Interviewer: A phenylalanine, flanked by a cysteine and a glutamate, marks the strand that runs beside a helix at this site. The target is an ACT domain-containing protein from Spirosoma, and the binder is a nanobody.

Target: MNVNTNAIDWYQVSYAITGFDRPSFVRDIAEVIPQDDTCQLTQLCFEADGVRASGWLTVRVQQKQGFITIDNRLRAVRGIVSVKADQSQFANS

Starting nanobody: QVQLQESGGGLVQAGGSLRLSCAASGRTDSIINMGWYRQAPGKEREFVATIHSLGAIAYADSVKGRFTISRDNAKNTVYLQMNSLKPEDTAVYYCAALTFEVEYGYGRRYSLALYWGQGTQVTVSS

Computed backbone of the complex, before any changes:
């Protein structure tokens, strides 16, 4: 059995997001991610001023199809203007 | 800042039960979800269960039907009831809290932080 802290059958994807701000906008984005054994939110940074919000989040998914699911769920959040995926894959290192 | 303290681990025979507790202190109002992860010797830490602050629950497939996560909001404590334990459940169990932090100034800046407890050993003998 191979124990690894960096043996990665996981794929990392970052999403750059812009949208119209509202009280729960950024929280709703964060809560798209189930945080389980298939998908984990690892980083998030957003700035919002009550009118516009922009930022990014990083997720790890066990299967590449997971990032399509996350992309679709993000786009469904009310207020989203753009979602751009920046795929960085960390193969087994 | 959030501190997490696990308890309730121990030695139990296969088929038995244990109840783990994780008490959170500090800035507990920032917690989005709390959950349990476990790490067996020679393996990566794996997800077990999570409970969202609004009540949504998720489990790893390997524990569904046997483990139950719950929360006592008054005590800021999350529990993991582990029934029908198997030797493969042997691991150090870690509590984790994902926090959503907001910095106010000109506008708002949002970020996440993940906090871990020290772990509690669960050993299931055959």
């Amino acid at each position: 059995m191979n124990v690894n802290t960096n043996a990665i059958d996981w794929y990392q994807v970052s999403y750059a997001i812009t949208g119209f701000d509202r009280p729960s906008f950024v929280r709703d984005i964060a809560e798209v991610i189930p945080q389980d054994d298939t998908c984990q939110l690892t980083q998030l940074c957003f700035e919002a001023d009550g009118v516009r919000a922009s930022g990014w989040l990083t997720v790890r998914v066990q299967q590449k199809q997971g990032f399509i699911t996350i992309d679709n769920r993000l786009r469904a959040v009310r207020g989203i203007v753009s979602v751009k995926a920046d795929q960085s894959q960390f193969a087994n290192s | 800042q959030v501190q997490l303290q696990e308890s309730g681990g121990g030695l139990v025979q296969a088929g038995g039960s244990l109840r783990l507790s994780c008490a959170a202190s500090g800035r507990t109002d920032s917690i989005i979800n709390m959950g349990w992860y476990r790490q067996a010797p020679g393996k990566e830490r794996e997800f077990v269960a999570t409970i969202h602050s609004l009540g949504a629950i998720a489990y790893a497939d390997s524990v569904k039907g046997r483990f139950t996560i719950s929360r006592d909001n008054a005590k800021n404590t999350v529990y993991l009831q582990m029934n029908s334990l198997k030797p493969e459940d042997t691991a150090v169990y870690y509590c984790a809290a994902l926090t959503f932090e907001v910095e106010y100034g000109y506008g708002r800046r949002y970020s996440l932080a993940l906090y871990w407890g020290q772990g509690t050993q669960v050993t299931v003998s055959s």

How should we read the variants?

Designer: The structures are computed, and every effect on binding is a prediction drawn from them, not a measurement. Each round is compared with the baseline, the best design so far. Replacements are always in the binder, and numbering is sequential along each chain, with no antibody scheme.

Interviewer: What does p.Arg109Asp do in CDR3?

Designer: It ranks worse. The arginine lies against target Glu47, whereas the aspartate variant has no reliable placement. Putting one acid beside another plausibly causes repulsion.

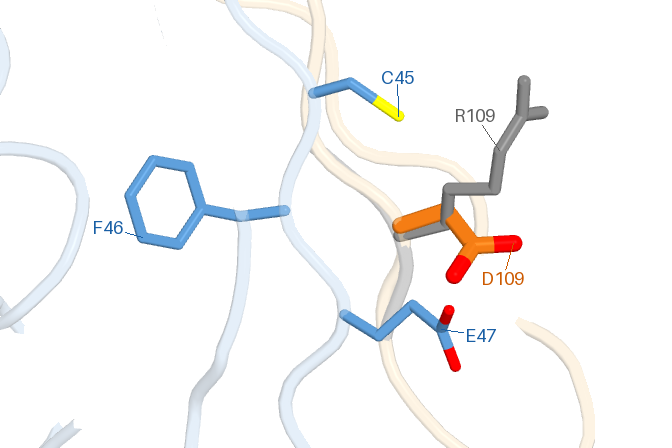
The p.Arg109Asp replacement, with the old side chain gray, the new one orange, and target Cys45, Phe46 and Glu47 blue. The close-ups each come from a single predicted structure, whose polar contacts are dashed; some don't hold up in repeat predictions, and the text doesn't count them.

Interviewer: And p.Gly107Lys, in the same loop?

Designer: Predicted affinity rises, and this becomes the baseline. Glycine grazes target Ala48 and Asp49; lysine also brushes Glu47, and its charge may suit those acids. The pose shifts too: binder Phe47 leaves target Asp36 and Asp37, binder Ala58 and Lys64 engage Asp37, and binder His52 meets target Gln35. The benefit may therefore not be local.

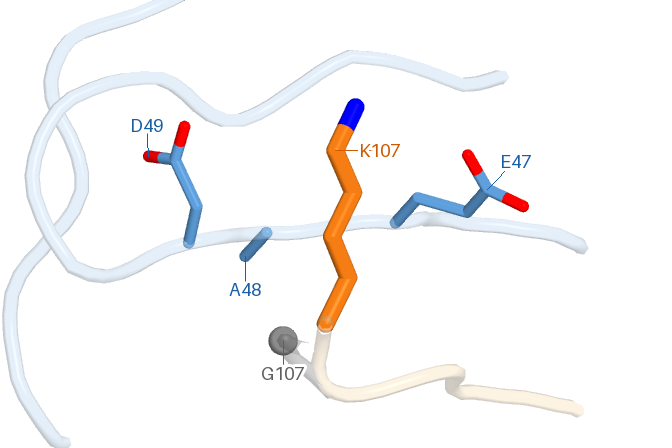
The p.Gly107Lys replacement beside target Glu47, Ala48 and Asp49.

Interviewer: How does p.Phe100Arg fare?

Designer: The calculation disfavors it. This CDR3 phenylalanine covers Val26, Arg27 and Ala30 on the target helix, plus Leu44 on the strand. Arginine keeps only Arg27, so it probably sacrifices nonpolar contact while bringing like charges together.

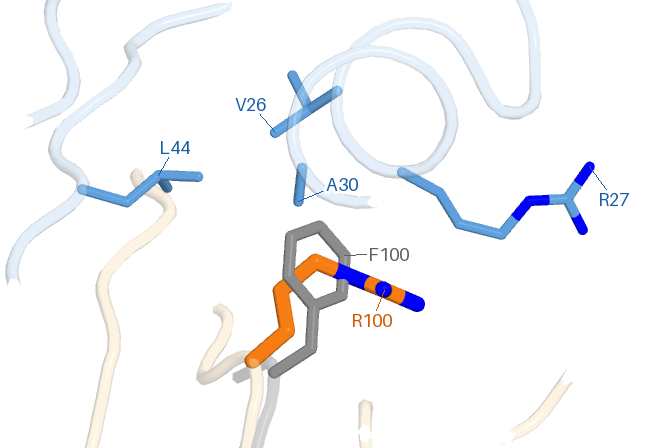
The p.Phe100Arg replacement with target Val26, Arg27, Ala30 and Leu44.

Interviewer: What about p.Phe100Glu/p.Tyr110Leu?

Designer: That ranks far worse, with no dependable pose. In the baseline, CDR3 Tyr110 rests on target Val26 and Phe46, and its backbone hydrogen-bonds to that of Phe46. Removing both rings and adding a charge may undermine the nonpolar patch around Val26, but the blame cannot be divided.

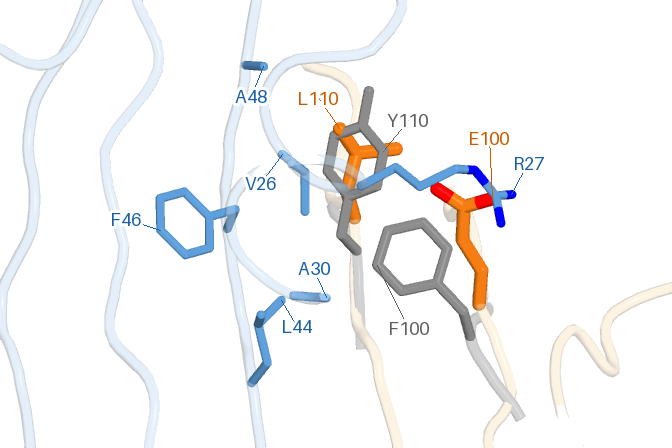
The p.Phe100Glu/p.Tyr110Leu pair with target Val26, Arg27, Ala30, Leu44, Phe46 and Ala48.

Interviewer: What happens with p.Arg108Met?

Designer: The ranking hardly moves, so the baseline stays. This CDR3 position loses its salt bridge to target Asp21 but keeps its backbone hydrogen bond to target Ala48. That suggests the main-chain pairing matters more here than the charge.

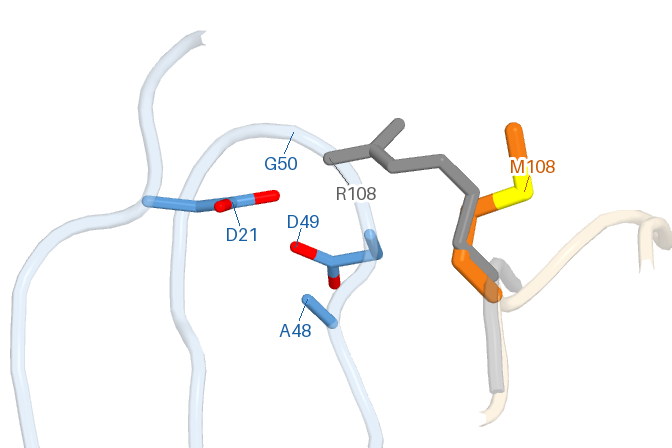
The p.Arg108Met replacement near target Asp21, Ala48, Asp49 and Gly50.

Interviewer: And p.Leu112Phe, further along CDR3?

Designer: It is computed to be strongly unfavorable. Leucine fits against Leu41, Gln43 and Leu44 of the target strand, while the phenylalanine variant cannot be placed with confidence. A rigid ring may be too bulky for that space.

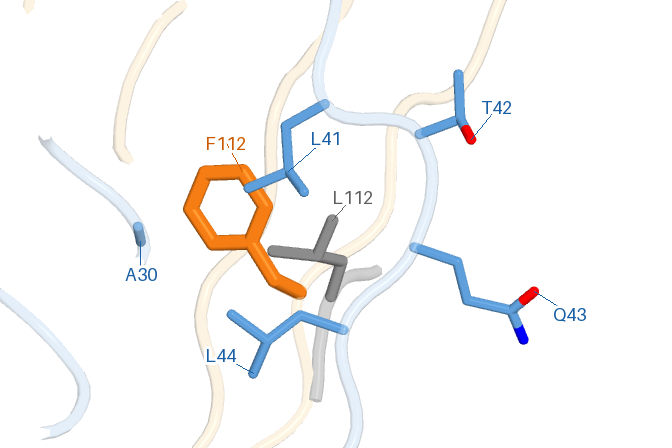
The p.Leu112Phe replacement with target Ala30 and Leu41 through Leu44.

Interviewer: What does p.Lys107Trp give?

Designer: The modelled interaction gets weaker. Tryptophan presses against target Ala48 and Asp49, which lysine only skims, so closer contact is no guarantee of improvement. Losing a positive charge near acids may be the cost, and binder Asp61 also comes near the like-charged target Asp37.

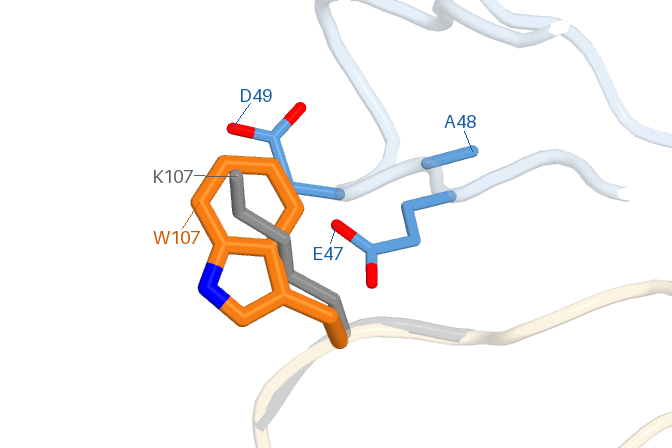
The p.Lys107Trp replacement beside target Glu47, Ala48 and Asp49.

Interviewer: And the combination p.Lys107Trp/p.Arg109Gln?

Designer: Predicted affinity falls sharply. Tryptophan makes the same contacts as before, while glutamine trades arginine's packing and salt bridge with target Glu47 for a hydrogen bond. Binder Lys64 also loses its salt bridge to target Asp37. Since tryptophan alone costs less, neutralizing position 109 probably adds to the penalty.

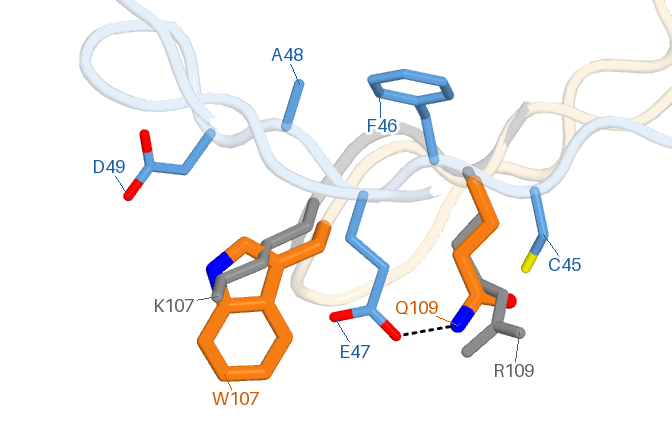
The p.Lys107Trp/p.Arg109Gln pair along target Cys45 through Asp49.

Interviewer: How does p.Phe100Trp compare?

Designer: It ranks worse. Tryptophan reaches the same target residues as phenylalanine, so those contacts do not explain it. The pose shifts, however, separating binder Lys64 from target Asp37 and bringing binder Asp61 near that acid. Accommodating the larger ring may carry a cost elsewhere.

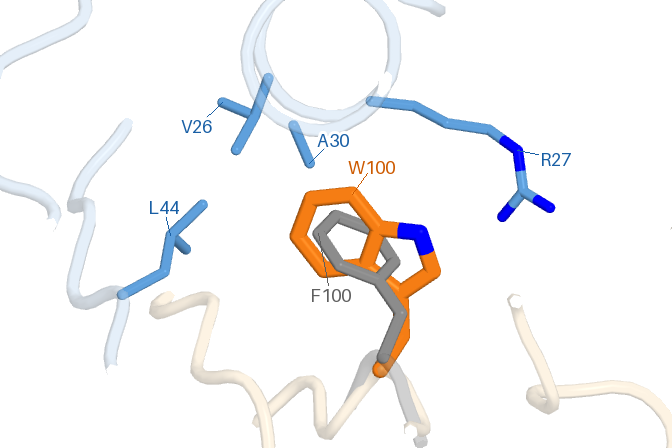
The p.Phe100Trp replacement with target Val26, Arg27, Ala30 and Leu44.

Interviewer: What about p.Leu112Ile?

Designer: The modelled interaction gets much stronger, and isoleucine joins Lys107 in the baseline. It retains target Leu41, Gln43 and Leu44 and adds Thr42. Branching nearer the backbone may fit this strand better than either leucine or a ring does. Elsewhere, binder Ile32, Asn33 and Phe47 gain contact with target Glu31, Gln35 and Asp36, respectively. The binder's Lys64 salt bridge disappears, so it seems dispensable.

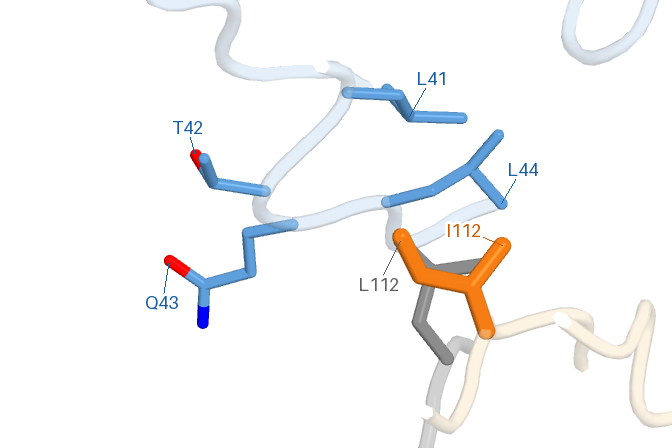
The p.Leu112Ile replacement against target Leu41, Thr42, Gln43 and Leu44.

Interviewer: In CDR1, what does p.Ile32Gln/p.Asn33Ser do?

Designer: It is heavily disfavored by the calculation. Isoleucine lies against target Arg27 and Glu31, and asparagine against target Gln35. Glutamine merely grazes Arg27, serine makes no lasting contact, and binder Asp29 loses its backbone hydrogen bond to Arg27. The loop seems to loosen from the helix, though neither replacement is tested alone.

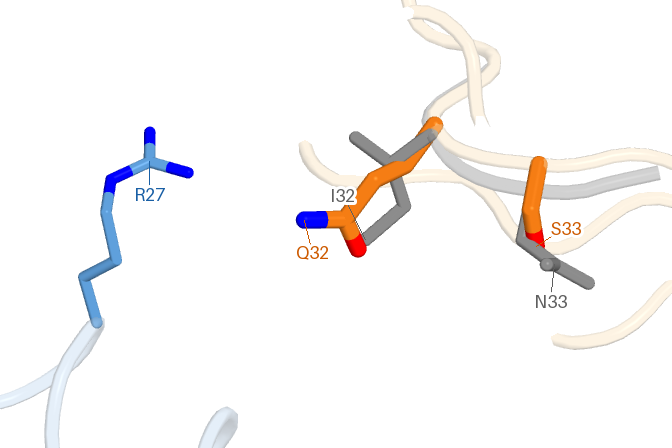
The p.Ile32Gln/p.Asn33Ser pair near target Arg27, with the old binder laid onto the new pose.

Interviewer: And p.Arg109Lys?

Designer: Predicted affinity is about level, and arginine stays. Lysine still lies against target Glu47, although without the salt bridge. Taken with the aspartate and glutamine variants, this suggests that a positive charge matters more than that particular bond.

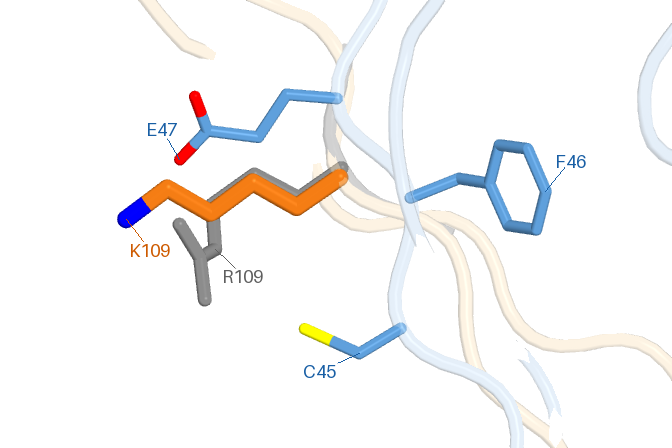
The p.Arg109Lys replacement beside target Cys45, Phe46 and Glu47.

Interviewer: What comes of p.Asn33Leu/p.Leu54Ser?

Designer: The pair is computed to be unfavorable. Leucine at 33 preserves contact with target Gln35, while serine at 54, in CDR2, gives up a light touch on target Glu31. The backbone bond from binder Asp29 to target Arg27 is again among the losses. Either replacement could be responsible.

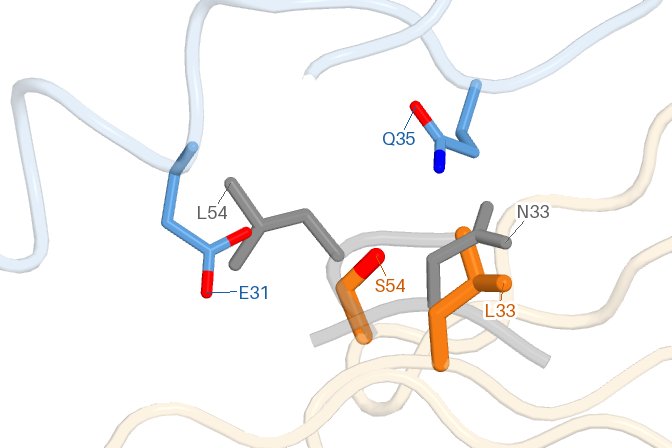
The p.Asn33Leu/p.Leu54Ser pair with target Glu31 and Gln35.

Interviewer: How about p.Phe100Leu/p.Leu114Asp, both in CDR3?

Designer: This round ranks better, and both enter the baseline. Leucine at 100 keeps target Val26 and Arg27 but lets go of Ala30. Position 114 goes from brushing target Met1 to having no stable partner. Meanwhile, binder His52 gains hydrogen bonds to target Glu31 and the Pro34 backbone, and binder Ser53 bonds to target Arg27. A smaller nonpolar side chain may let CDR2 settle, but neither replacement can take sole credit.

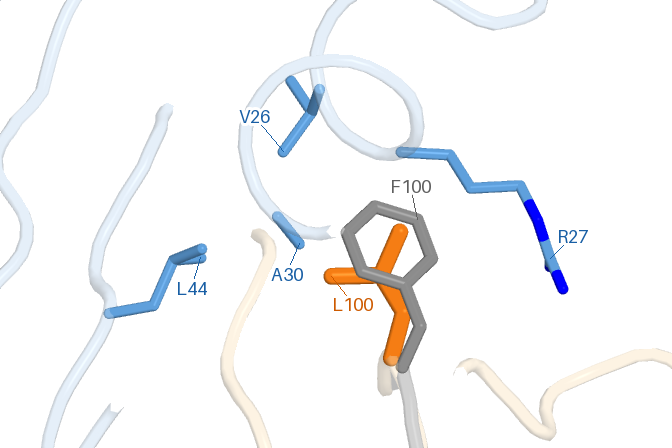
The p.Phe100Leu replacement with target Val26, Arg27, Ala30 and Leu44.

Interviewer: What does p.Ser111Thr do?

Designer: It is computed to be roughly neutral and is not carried forward. Both residues only skim target Leu44 from CDR3, so the added methyl group appears to find little to do.

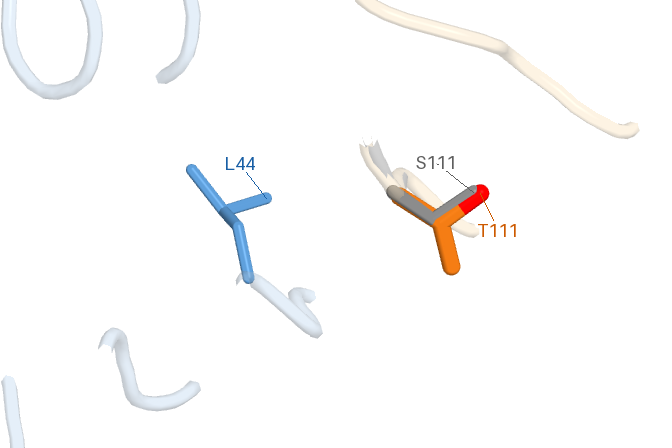
The p.Ser111Thr replacement near target Leu44.

Interviewer: And p.Ser30His, in CDR1?

Designer: It ranks about the same, so serine remains. Either side chain only just reaches target Arg27. Binder His52 rearranges its hydrogen bonds and binder Ser53 loses its bond to Arg27, with no evident net effect.

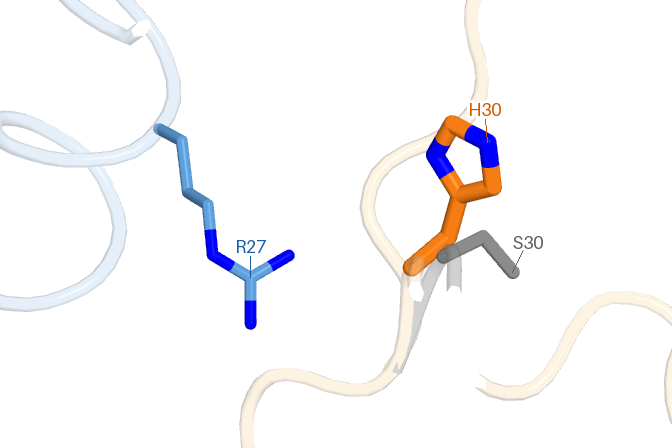
The p.Ser30His replacement near target Arg27.

Interviewer: How does p.Tyr110Phe fare?

Designer: The modelled interaction is essentially unchanged, and the baseline keeps tyrosine. Phenylalanine preserves the packing against target Val26 and Phe46 and the backbone bond to Phe46. The hydroxyl therefore seems unnecessary.

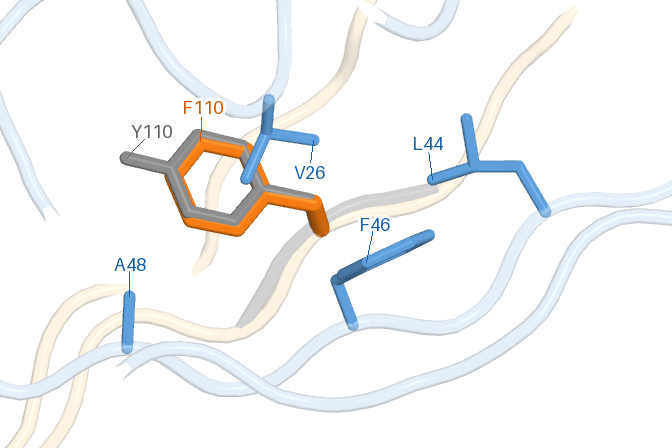
The p.Tyr110Phe replacement with target Val26, Leu44, Phe46 and Ala48.

Interviewer: What about p.Leu54His?

Designer: The calculation has no clear preference, so leucine stays. It now rests against target Glu31. Histidine keeps that contact and adds a hydrogen bond, but binder His52 loses its own bond to Glu31, so the changes may cancel.

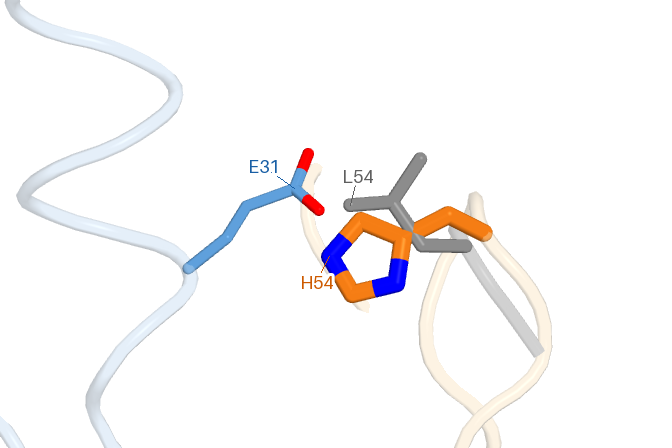
The p.Leu54His replacement beside target Glu31.

Interviewer: Which design ranks best overall?

Designer: The one carrying p.Phe100Leu/p.Gly107Lys/p.Leu112Ile/p.Leu114Asp. It ranks far better than the start, and its interface is predicted with confidence.

Its sequence: QVQLQESGGGLVQAGGSLRLSCAASGRTDSIINMGWYRQAPGKEREFVATIHSLGAIAYADSVKGRFTISRDNAKNTVYLQMNSLKPEDTAVYYCAALTLEVEYGYKRRYSIADYWGQGTQVTVSS

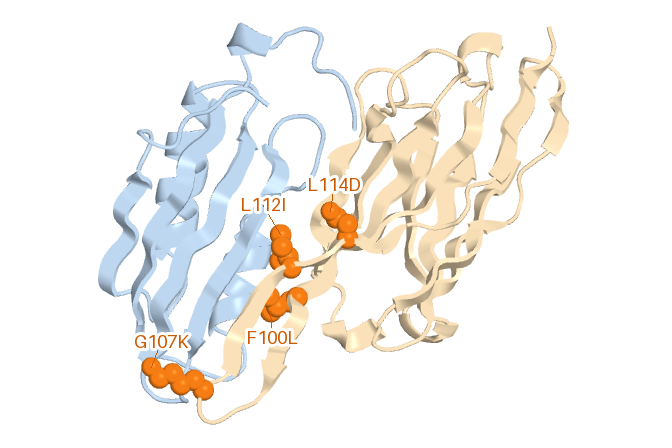
The whole final complex, with the target pale blue, the binder pale orange, and side chains that differ from the start as orange spheres.

Interviewer: So what does this target want from a binder?

Designer: The predictions favor a CDR3 that follows the target strand, with the backbones of binder positions 108 and 110 bonded to target Ala48 and Phe46. They favor isoleucine at 112 against target Leu41 through Leu44, and positive side chains at 107 and 109 near target Glu47 and Asp49. Tyrosine and phenylalanine serve about equally at 110.

Against the target helix, they favor a moderately sized nonpolar residue at binder position 100, with leucine ranking best when accompanied by Asp114. They also support keeping binder Ile32 and Asn33, while in CDR2, His52 and Ser53 supply hydrogen bonds around target Arg27 and Glu31. In the binder framework, Glu44 meets the target's N-terminus and Phe47 its Asp36 and Asp37, though neither position is varied.

Binder positions 30, 54, 108 and 111 each tolerate the single replacement tried. The predictions argue against phenylalanine at 112, charge or tryptophan at 100, tryptophan at 107, and losing the positive charge at 109.